Side-chain swaps in a minibinder against a Haloarcula output domain protein

The site on this halobacterial output domain-containing protein from Haloarcula posed a problem of mixed chemistry. Its helices placed aliphatic side chains, prolines and a tyrosine beside glutamates and an arginine, while the adjoining loops offered serines and exposed backbone. A binder had to cover nonpolar surface without leaving the neighboring polar groups cut off from both water and partners. All structures and outcomes described here came from a predictive model, and real binding may differ.

Target sequence: MIKREVRSAESVSEAVVLAVSIAEDCHPRALPSLYGVVNPESLNDLFRQDSKRETPETDSISFRFSESLVTVDADECIKVEYAP

Starting minibinder, 67 residues: MRAALEKLSEEELKDRLEVLMTAYGVPHETFDKVLAFPFSKAERVRVLASFSRADLQAMVDEALRNQ

Predicted structure:
């Protein structure tokens, strides 16, 4: 299990790709396209890190990407479980 | 966000562009051309900050056009 907090200079989509690359022990470029499973712009908008607004509560979303199960929660925490 | 990206080195910005290209499924033979192209730091920061398909595609197109 890899747990990664989204950094201040990083989008949620970047954090997902990096966390999965660590969980699968590969270079990020070896991964399939994130765009093939989720829209990166939509994912980033849902979890905007420096936006100040009243947002409906979104607890988390989960999806499979590459050989892992990814969970993104509202606190911008990325959890990746390698599950081939 | 943009200010934090502007503190990164050229190599760090290239590493981040590689992640962006992976996220959007840019063909692997294109990665090296985009990374080697002498984009300004401001352009790399702008594209990374937007994380948009359209901005990335424009960057890719420019790198391929000026081979």
């Amino acid at each position: 299990m890899i747990k990664r907090e989204v950094r201040s200079a990083e989008s949620v989509s970047e954090a997902v790709v990096l966390a999965v690359s660590i969980a699968e022990d590969c270079h990020p470029r070896a991964l399939p396209s994130l765009y093939g499973v989720v829209n990166p712009e939509s994912l980033n908008d849902l979890f905007r890190q420096d936006s100040k607004r009243e947002t409906p509560e979104t607890d988390s979303i989960s999806f499979r990407f590459s050989e892992s199960l990814v969970t993104v929660d509202a606190d911008e925490c990325i959890k990746v479980e390698y599950a081939p | 966000m943009r200010a934090a990206l502007e503190k990164l080195s050229e190599e760090e910005l290239k590493d981040r562009l590689e992640v962006l290209m992976t996220a959007y499924g840019v063909p692997h033979e294109t990665f090296d051309k985009v990374l080697a192209f002498p984009f300004s730091k401001a352009e790399r920061v702008r594209v990374l900050a937007s994380f948009s398909r359209a901005d990335l595609q424009a960057m890719v197109d420019e790198a391929l056009r000026n081979q």

Each design was made from the best one so far, the incumbent, and compared with it. All swaps were in the binder.

1. Ala23Ile replaced a helix 2 alanine whose backbone hydrogen-bonded to target Ser33, Leu34 and Tyr35. Relative to the starting design, the swap improved predicted binding, and this design became the incumbent. Ile23 kept those bonds and packed against target Ser13, Glu14, Val17, Leu34 and Pro40, while binder Tyr24 gained a hydrogen bond to target Glu41. The branched side chain probably filled a partly nonpolar hollow that a methyl group had left empty.

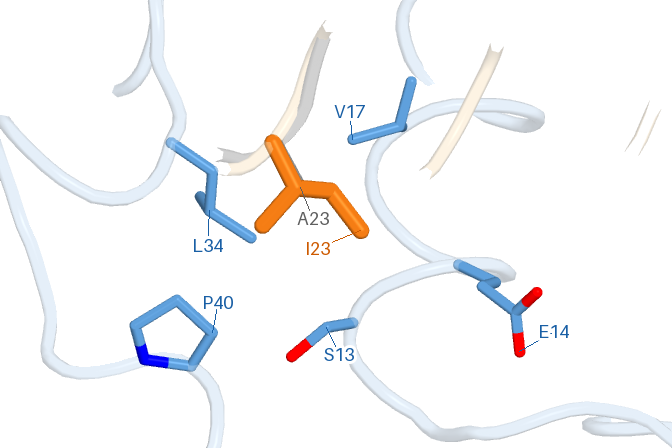
Ala23Ile, with the old side chain in gray, the new one in orange, and target Ser13, Glu14, Val17, Leu34 and Pro40 in blue. Dashes in these pictures mark polar contacts in a single prediction; only those that persist from model to model count as bonds in the text.

2. Glu18Tyr and Tyr24Asn both lay in helix 2. Glu18 had formed a salt bridge with target Arg29, and Tyr24 had rested against target Tyr35, Pro40 and Glu41. The predicted outcome, against the incumbent, was a large loss. Tyr18 touched Arg29 without pairing its charge, and Asn24 reached only Tyr35. Either the missing ion pair or the reduced coverage could have been responsible.

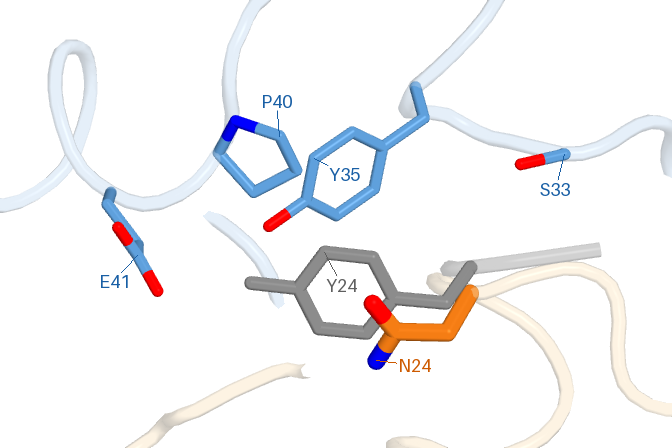
Tyr24Asn beside target Ser33, Tyr35, Pro40 and Glu41.

3. Phe51His changed a loop residue lying against target Ser11, Ser13 and Glu14, and Arg53Asn a helix 5 residue that packed against and hydrogen-bonded to target Tyr35. According to the prediction, this design bound worse than the incumbent. His51 retained Ser11 and Glu14, but Asn53 only grazed target Glu41. Asparagine was probably too short to reach Tyr35, although the effects of the two swaps were not separated.

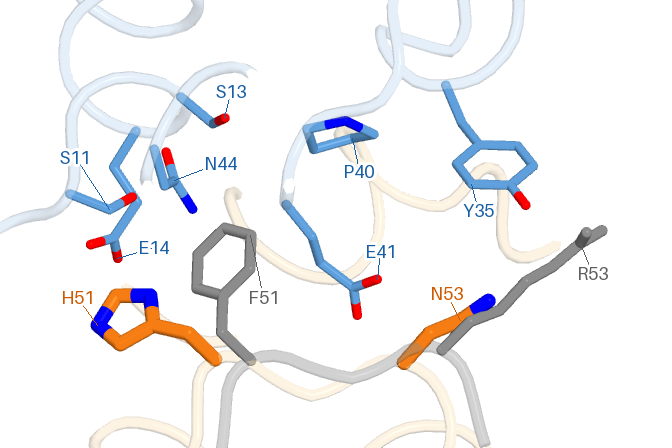
Phe51His and Arg53Asn near target Ser11, Ser13, Glu14, Tyr35 and Glu41.

4. Ile23Phe and Tyr24Phe altered the adjacent residues that covered target Val17, Leu34, Tyr35 and Pro40. What followed for modelled binding was severe impairment. The binder could not be placed reliably on the target, so its new contacts were unknown. A rigid ring may have been too large for the space around position 23, but removal of the hydroxyl at position 24 could also have contributed.

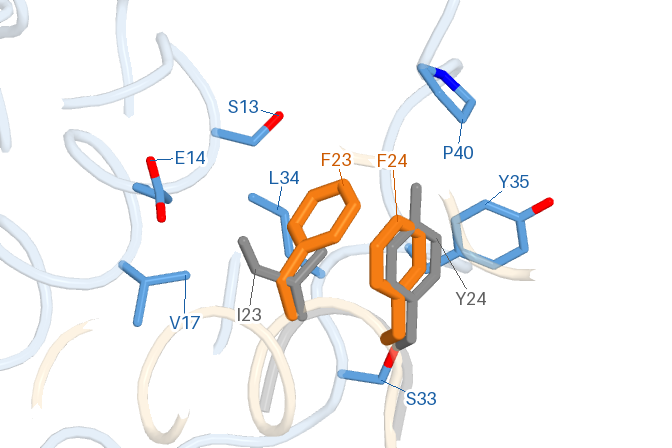
Ile23Phe and Tyr24Phe with target Ser13, Glu14, Val17, Leu34, Tyr35 and Pro40.

5. Tyr24Lys, made alone, replaced the ring that met target Tyr35, Pro40 and Glu41. The computed affinity trailed that of the incumbent. Lys24 formed a salt bridge with Glu41 and a hydrogen bond with Tyr35, but it left Pro40, and binder Ile23 and Arg53 lost their hydrogen bonds to Tyr35. An added charge pair apparently could not replace a broad ring and the neighboring contacts it supported.

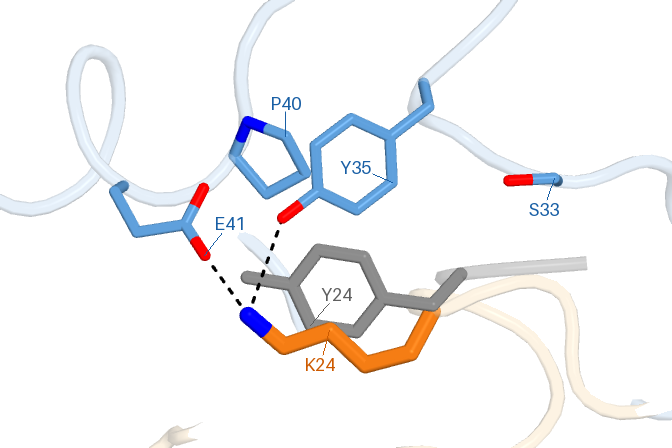
Tyr24Lys beside target Ser33, Tyr35, Pro40 and Glu41.

6. Asp32Gln neutralized a helix 3 residue that formed a salt bridge with target Arg29. The prediction flagged it as probably making no difference to affinity, and the incumbent stayed. Gln32 had no persistent contact with the target. The bridge may have been worth little because water competes for surface charges, and because binder Glu18 also paired with Arg29.

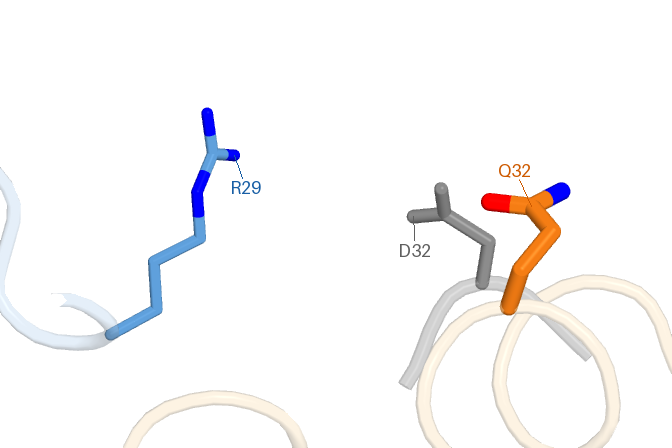
Asp32Gln opposite target Arg29.

7. Arg16His and Phe51Gln came together. Arg16, in helix 2, had bonded to the backbone of target Ala9 and paired with target Glu14, while Phe51 had lain against target Ser11, Ser13 and Glu14. The swaps improved predicted binding over the incumbent, and both were carried forward. His16 kept the Ala9 bond, hydrogen-bonded to Glu14 and packed against target Ala9 and Glu10. Gln51 hydrogen-bonded to Ser11 and Glu14. An amide plausibly suited this polar patch better than a phenyl ring, though neither swap could be credited alone. Binder Tyr24 lost contact with target Glu41, suggesting that this interaction was dispensable.

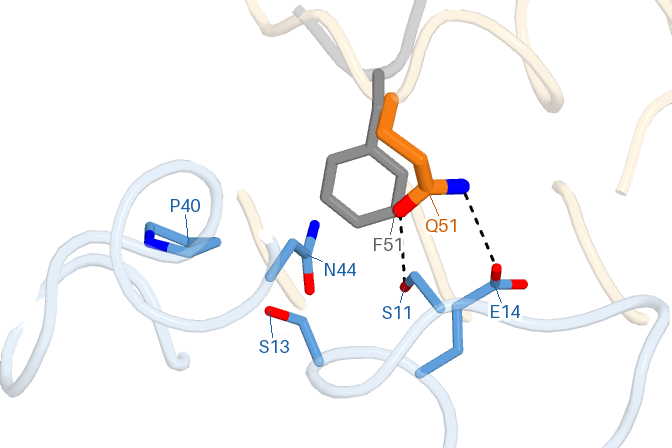
Phe51Gln among target Ser11, Ser13, Glu14, Pro40 and Asn44.

8. His16Tyr changed the residue touching target Ala9, Glu10 and Glu14, and Phe31Met a helix 3 residue resting on target Arg29. With the incumbent as the comparison, the computed outcome was a gain, and this design took its place. Tyr16 hydrogen-bonded to Glu10 and packed against both it and target Leu18, while Met31 stayed on Arg29. The longer reach of tyrosine or the flexibility of methionine may have improved the fit.

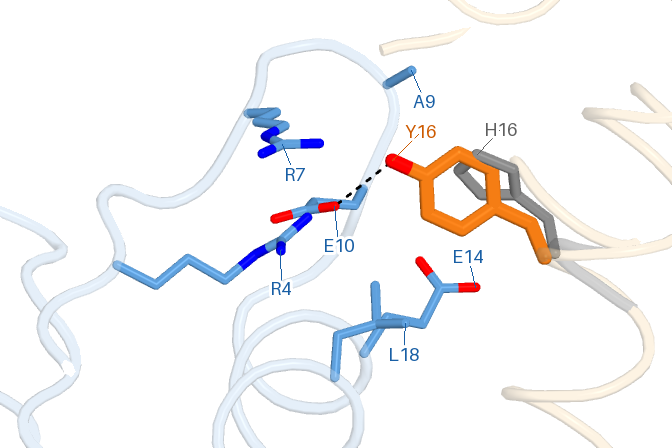
His16Tyr near target Ala9, Glu10, Glu14 and Leu18.

9. Gln51Ser shortened the side chain that hydrogen-bonded to target Ser11 and Glu14. According to the prediction, the design bound about as well as the incumbent, which was retained. Ser51 only brushed those residues and target Glu41 and Asn44. The glutamine's hydrogen bonds therefore seemed inessential, and being polar and unobtrusive may have mattered more here.

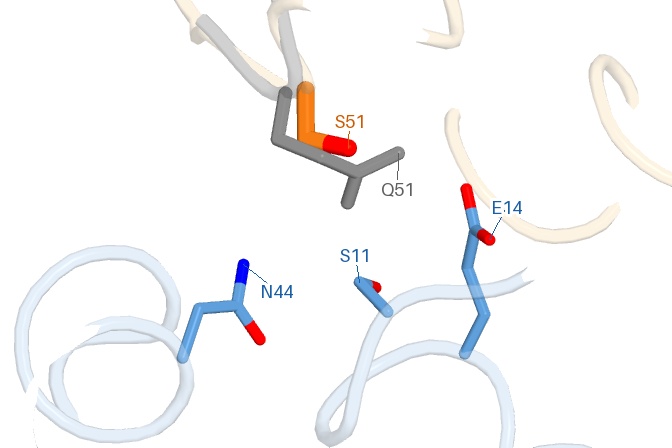
Gln51Ser beside target Ser11, Glu14 and Asn44.

10. Met1Tyr changed the N-terminal residue, which lay along target Ala9, Glu10 and Ser11, and Tyr24Ile replaced the ring on target Tyr35 and Pro40. The expected consequence for binding was a steep decline. Tyr1 merely grazed target Ser8. Ile24 kept Tyr35 but not Pro40, and binder Ile23 and Arg53 lost their hydrogen bonds to Tyr35. The resemblance to Tyr24Lys pointed toward position 24, without clearing Met1Tyr.

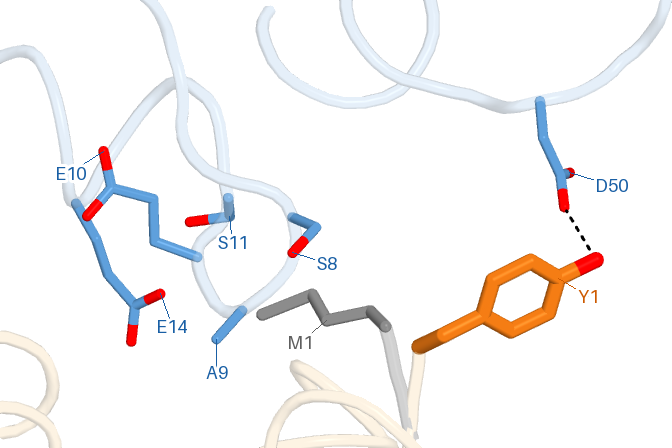
Met1Tyr near target Ser8, Ala9, Glu10 and Ser11.

11. Met1Arg and Gln51Leu replaced the methionine along target Ala9 to Ser11 and the amide bonded to target Ser11 and Glu14. Predicted affinity fell far short of the incumbent's. Arg1 made only glancing contact with target Ser8 and Ala9, and Leu51 touched Ser11 without hydrogen bonding. Leucine may have screened polar groups from water while offering them no partner, although the arginine's share was unknown.

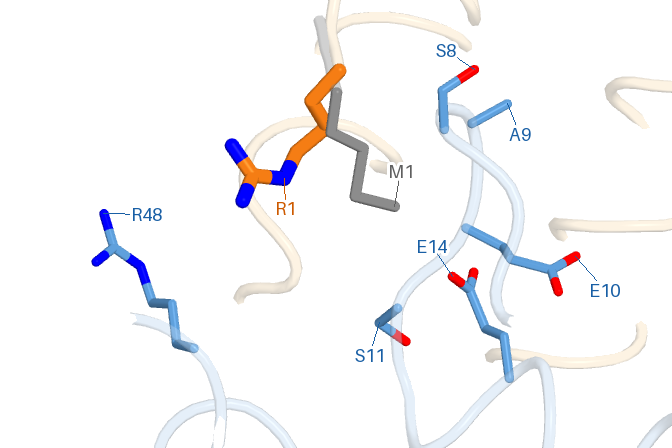
Met1Arg near target Ser8, Ala9, Glu10 and Ser11.

12. Ile23Phe was paired with Gln51His. Ile23 had sat among target Ser13, Glu14, Val17, Leu34 and Pro40, and Gln51 had bonded to target Ser11 and Glu14. The prediction flagged a large loss of affinity against the incumbent. His51 still hydrogen-bonded to Glu14, but Phe23 packed only against Ser13 and Leu34 and lost the backbone bonds to target Leu34 and Tyr35. The ring probably fitted the hollow poorly and held the two backbones apart, though it was never tested alone.

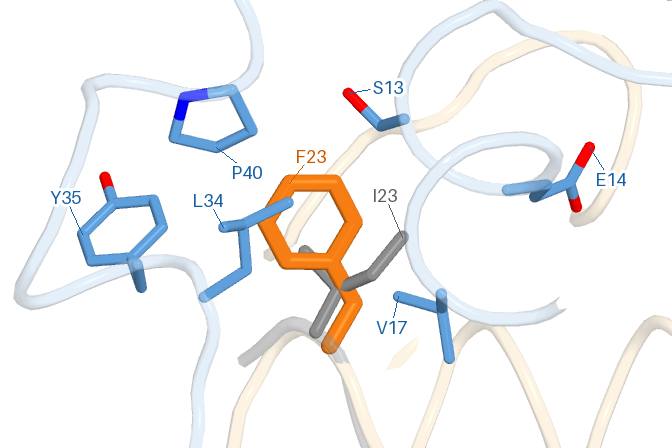
Ile23Phe among target Ser13, Glu14, Val17, Leu34, Tyr35 and Pro40.

13. Gln51Arg put a long cation in place of the amide bonded to target Ser11 and Glu14. Relative to the incumbent, it reduced modelled binding. Arg51 packed against Ser11 but formed no salt bridge with Glu14, and binder Arg53 lost its backbone bond to target Glu41. Since serine had given up the glutamine's bonds without penalty, arginine's bulk or unpaired charge was the likelier cause.

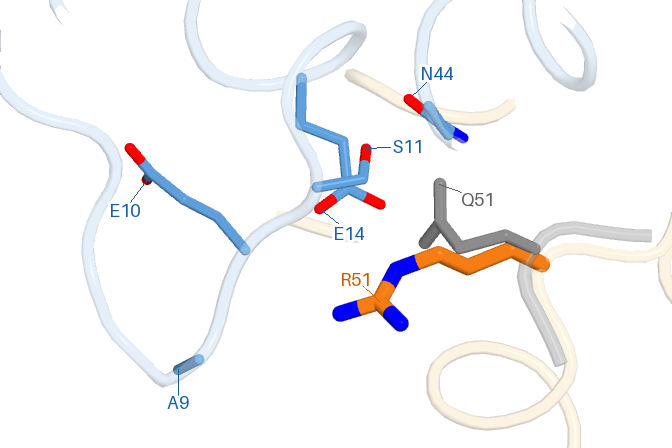
Gln51Arg beside target Ala9, Glu10, Ser11, Glu14 and Asn44.

14. Leu8Val trimmed a loop residue that rested on target Ala9. The predicted outcome against the incumbent was a wash, and the swap was not kept. Val8 scarcely reached Ala9, while binder Tyr16 gained contact with it. The leucine's contact was probably minor or easily replaced.

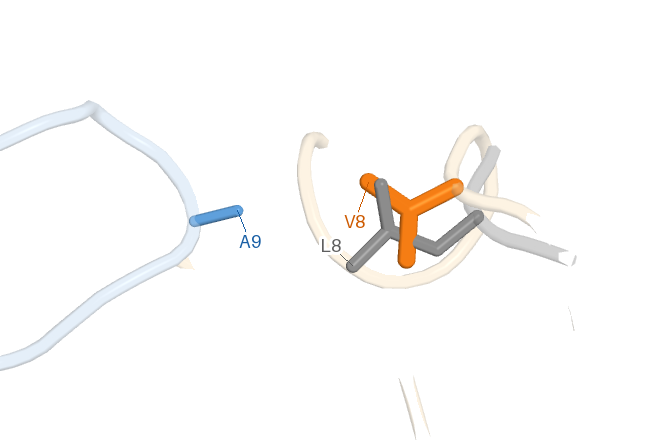
Leu8Val next to target Ala9.

15. Met1Ser and Leu5Val shortened the residue along target Ala9 to Ser11 and a helix 1 residue touching Ala9. The design was predicted to bind much like the incumbent, which stayed. Ser1 made a backbone-to-backbone hydrogen bond with target Ser8, and Val5 still met Ala9. Methionine's packing thus appeared replaceable, so its loss alone was unlikely to explain designs 10 and 11.

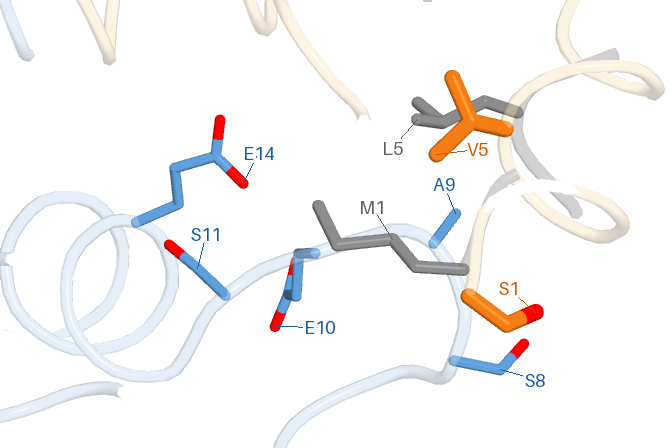
Met1Ser and Leu5Val near target Ser8, Ala9, Glu10 and Ser11.

16. Ala4Tyr enlarged a helix 1 residue facing target Ser8 and Ala9, and Val19Leu a helix 2 residue set against target Glu14, Val17, Leu18 and Pro28. What followed in the model was weaker binding than the incumbent's. Both new side chains kept the same partners, but binder Tyr16 parted from target Leu18, and binder Thr22 from target Leu31. Added bulk at either position may have eased the surfaces apart, though the contacts gave no clear explanation.

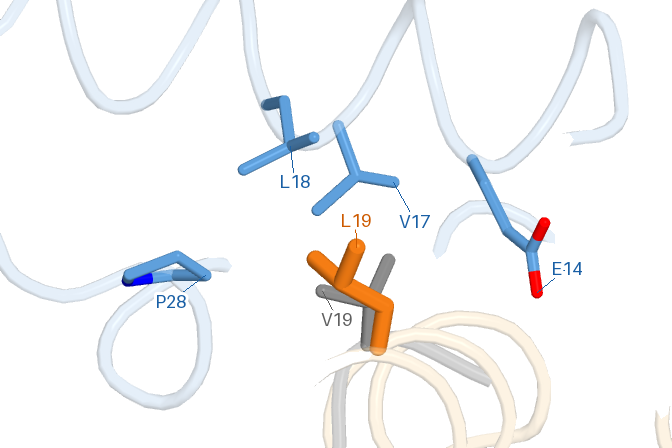
Val19Leu against target Glu14, Val17, Leu18 and Pro28.

17. Thr22Asp and His28Asp placed acids near target Arg29. Thr22, in helix 2, had touched Arg29 and target Leu31, and His28, in helix 3, had hydrogen-bonded to the arginine's backbone. Computed affinity roughly equalled that of the incumbent, and neither swap was kept. Both aspartates touched Arg29 without forming salt bridges, and the Leu31 contact and backbone bond disappeared. Extra negative charge seemed to bring no net benefit around an arginine that already had acidic partners.

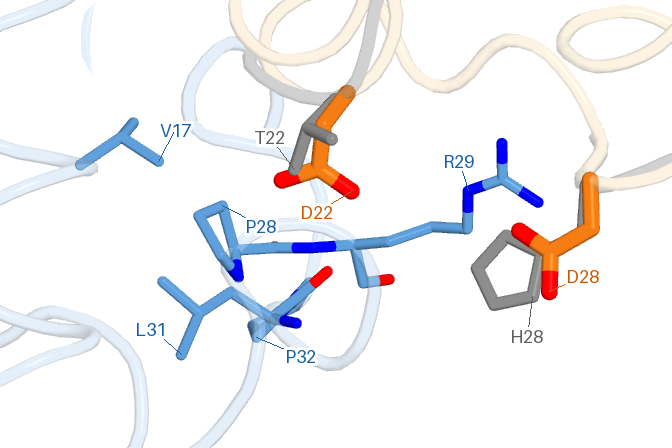
Thr22Asp and His28Asp near target Pro28, Arg29, Leu31 and Pro32.

18. Leu8Gly removed the loop side chain that touched target Ala9. The model flagged it as probably neutral for affinity, and the incumbent stood. Gly8 made no lasting target contact, and binder Tyr16 again picked up Ala9. Together with Leu8Val, this suggested that position 8 contributed little to the interface.

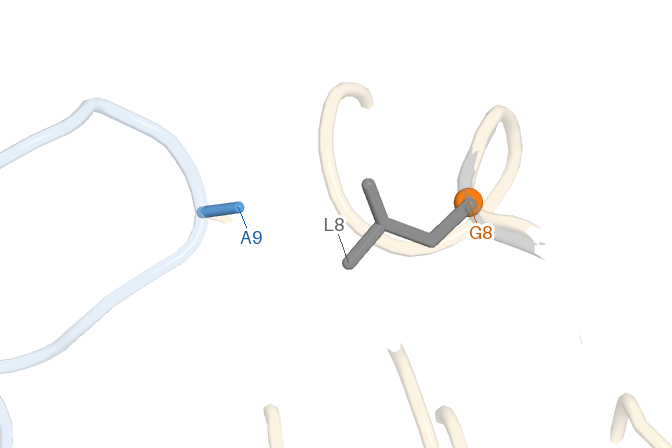
Leu8Gly next to target Ala9.

19. Met31Gln put an amide of similar length in place of the methionine on target Arg29. It did essentially nothing to predicted binding, and the incumbent was retained. Gln31 only skimmed Arg29, while the backbone of binder His28 gained a hydrogen bond to that arginine. Close packing at position 31 seemed optional, which hinted, without proving it, that His16Tyr had mattered more in design 8.

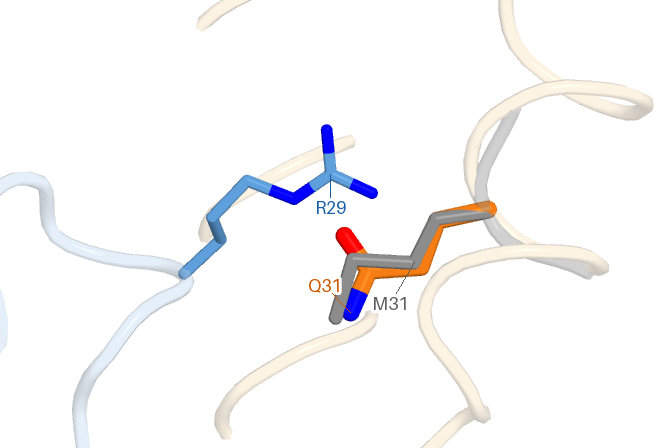
Met31Gln opposite target Arg29.

The best of the series was design 8, which was predicted to bind far better than the start. It carried Arg16Tyr (by way of histidine), Ala23Ile, Phe31Met and Phe51Gln.

Final sequence: MRAALEKLSEEELKDYLEVLMTIYGVPHETMDKVLAFPFSKAERVRVLASQSRADLQAMVDEALRNQ

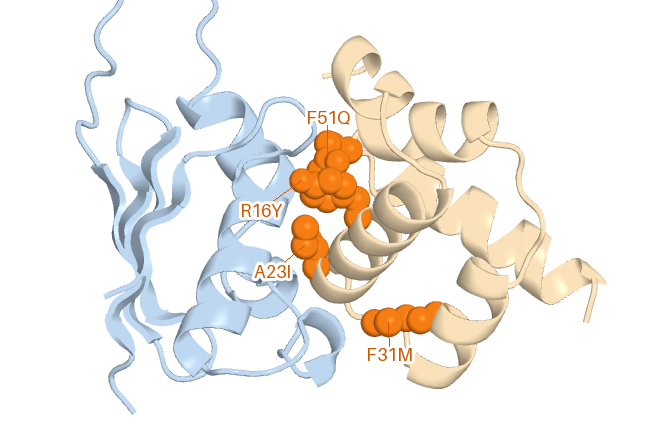
The whole final complex, with the target in pale blue, the binder in pale orange and the side chains that differ from the start as orange spheres.

The predictions favored an interface carried by binder helix 2. At position 23 they favored isoleucine, large enough to reach target Val17, Leu34 and Pro40 while leaving its backbone bonded to target Ser33, Leu34 and Tyr35. At position 24 they favored tyrosine lying across target Tyr35 and Pro40, with binder Arg53 also bonding to Tyr35. Valine at 19 and a tyrosine at 16 reaching target Glu10 completed this face, although the evidence for positions 16, 19 and 53 came only from paired swaps. Binder position 51, beside target Ser11 and Glu14, did best with a neutral polar side chain of modest bulk, either glutamine or serine.

The predictions argued against lysine at binder position 24 and arginine at 51, even though each lay near a target glutamate. With the lesser certainty of paired swaps, they also disfavored phenylalanine at 23, other replacements at 24, leucine or histidine at 51, a short side chain at 53, and added bulk at 1, 4 or 19. Binder position 8 and positions 22, 28, 31 and 32 around target Arg29 accepted the swaps tried with no plain cost to predicted binding, and appeared to leave the most freedom.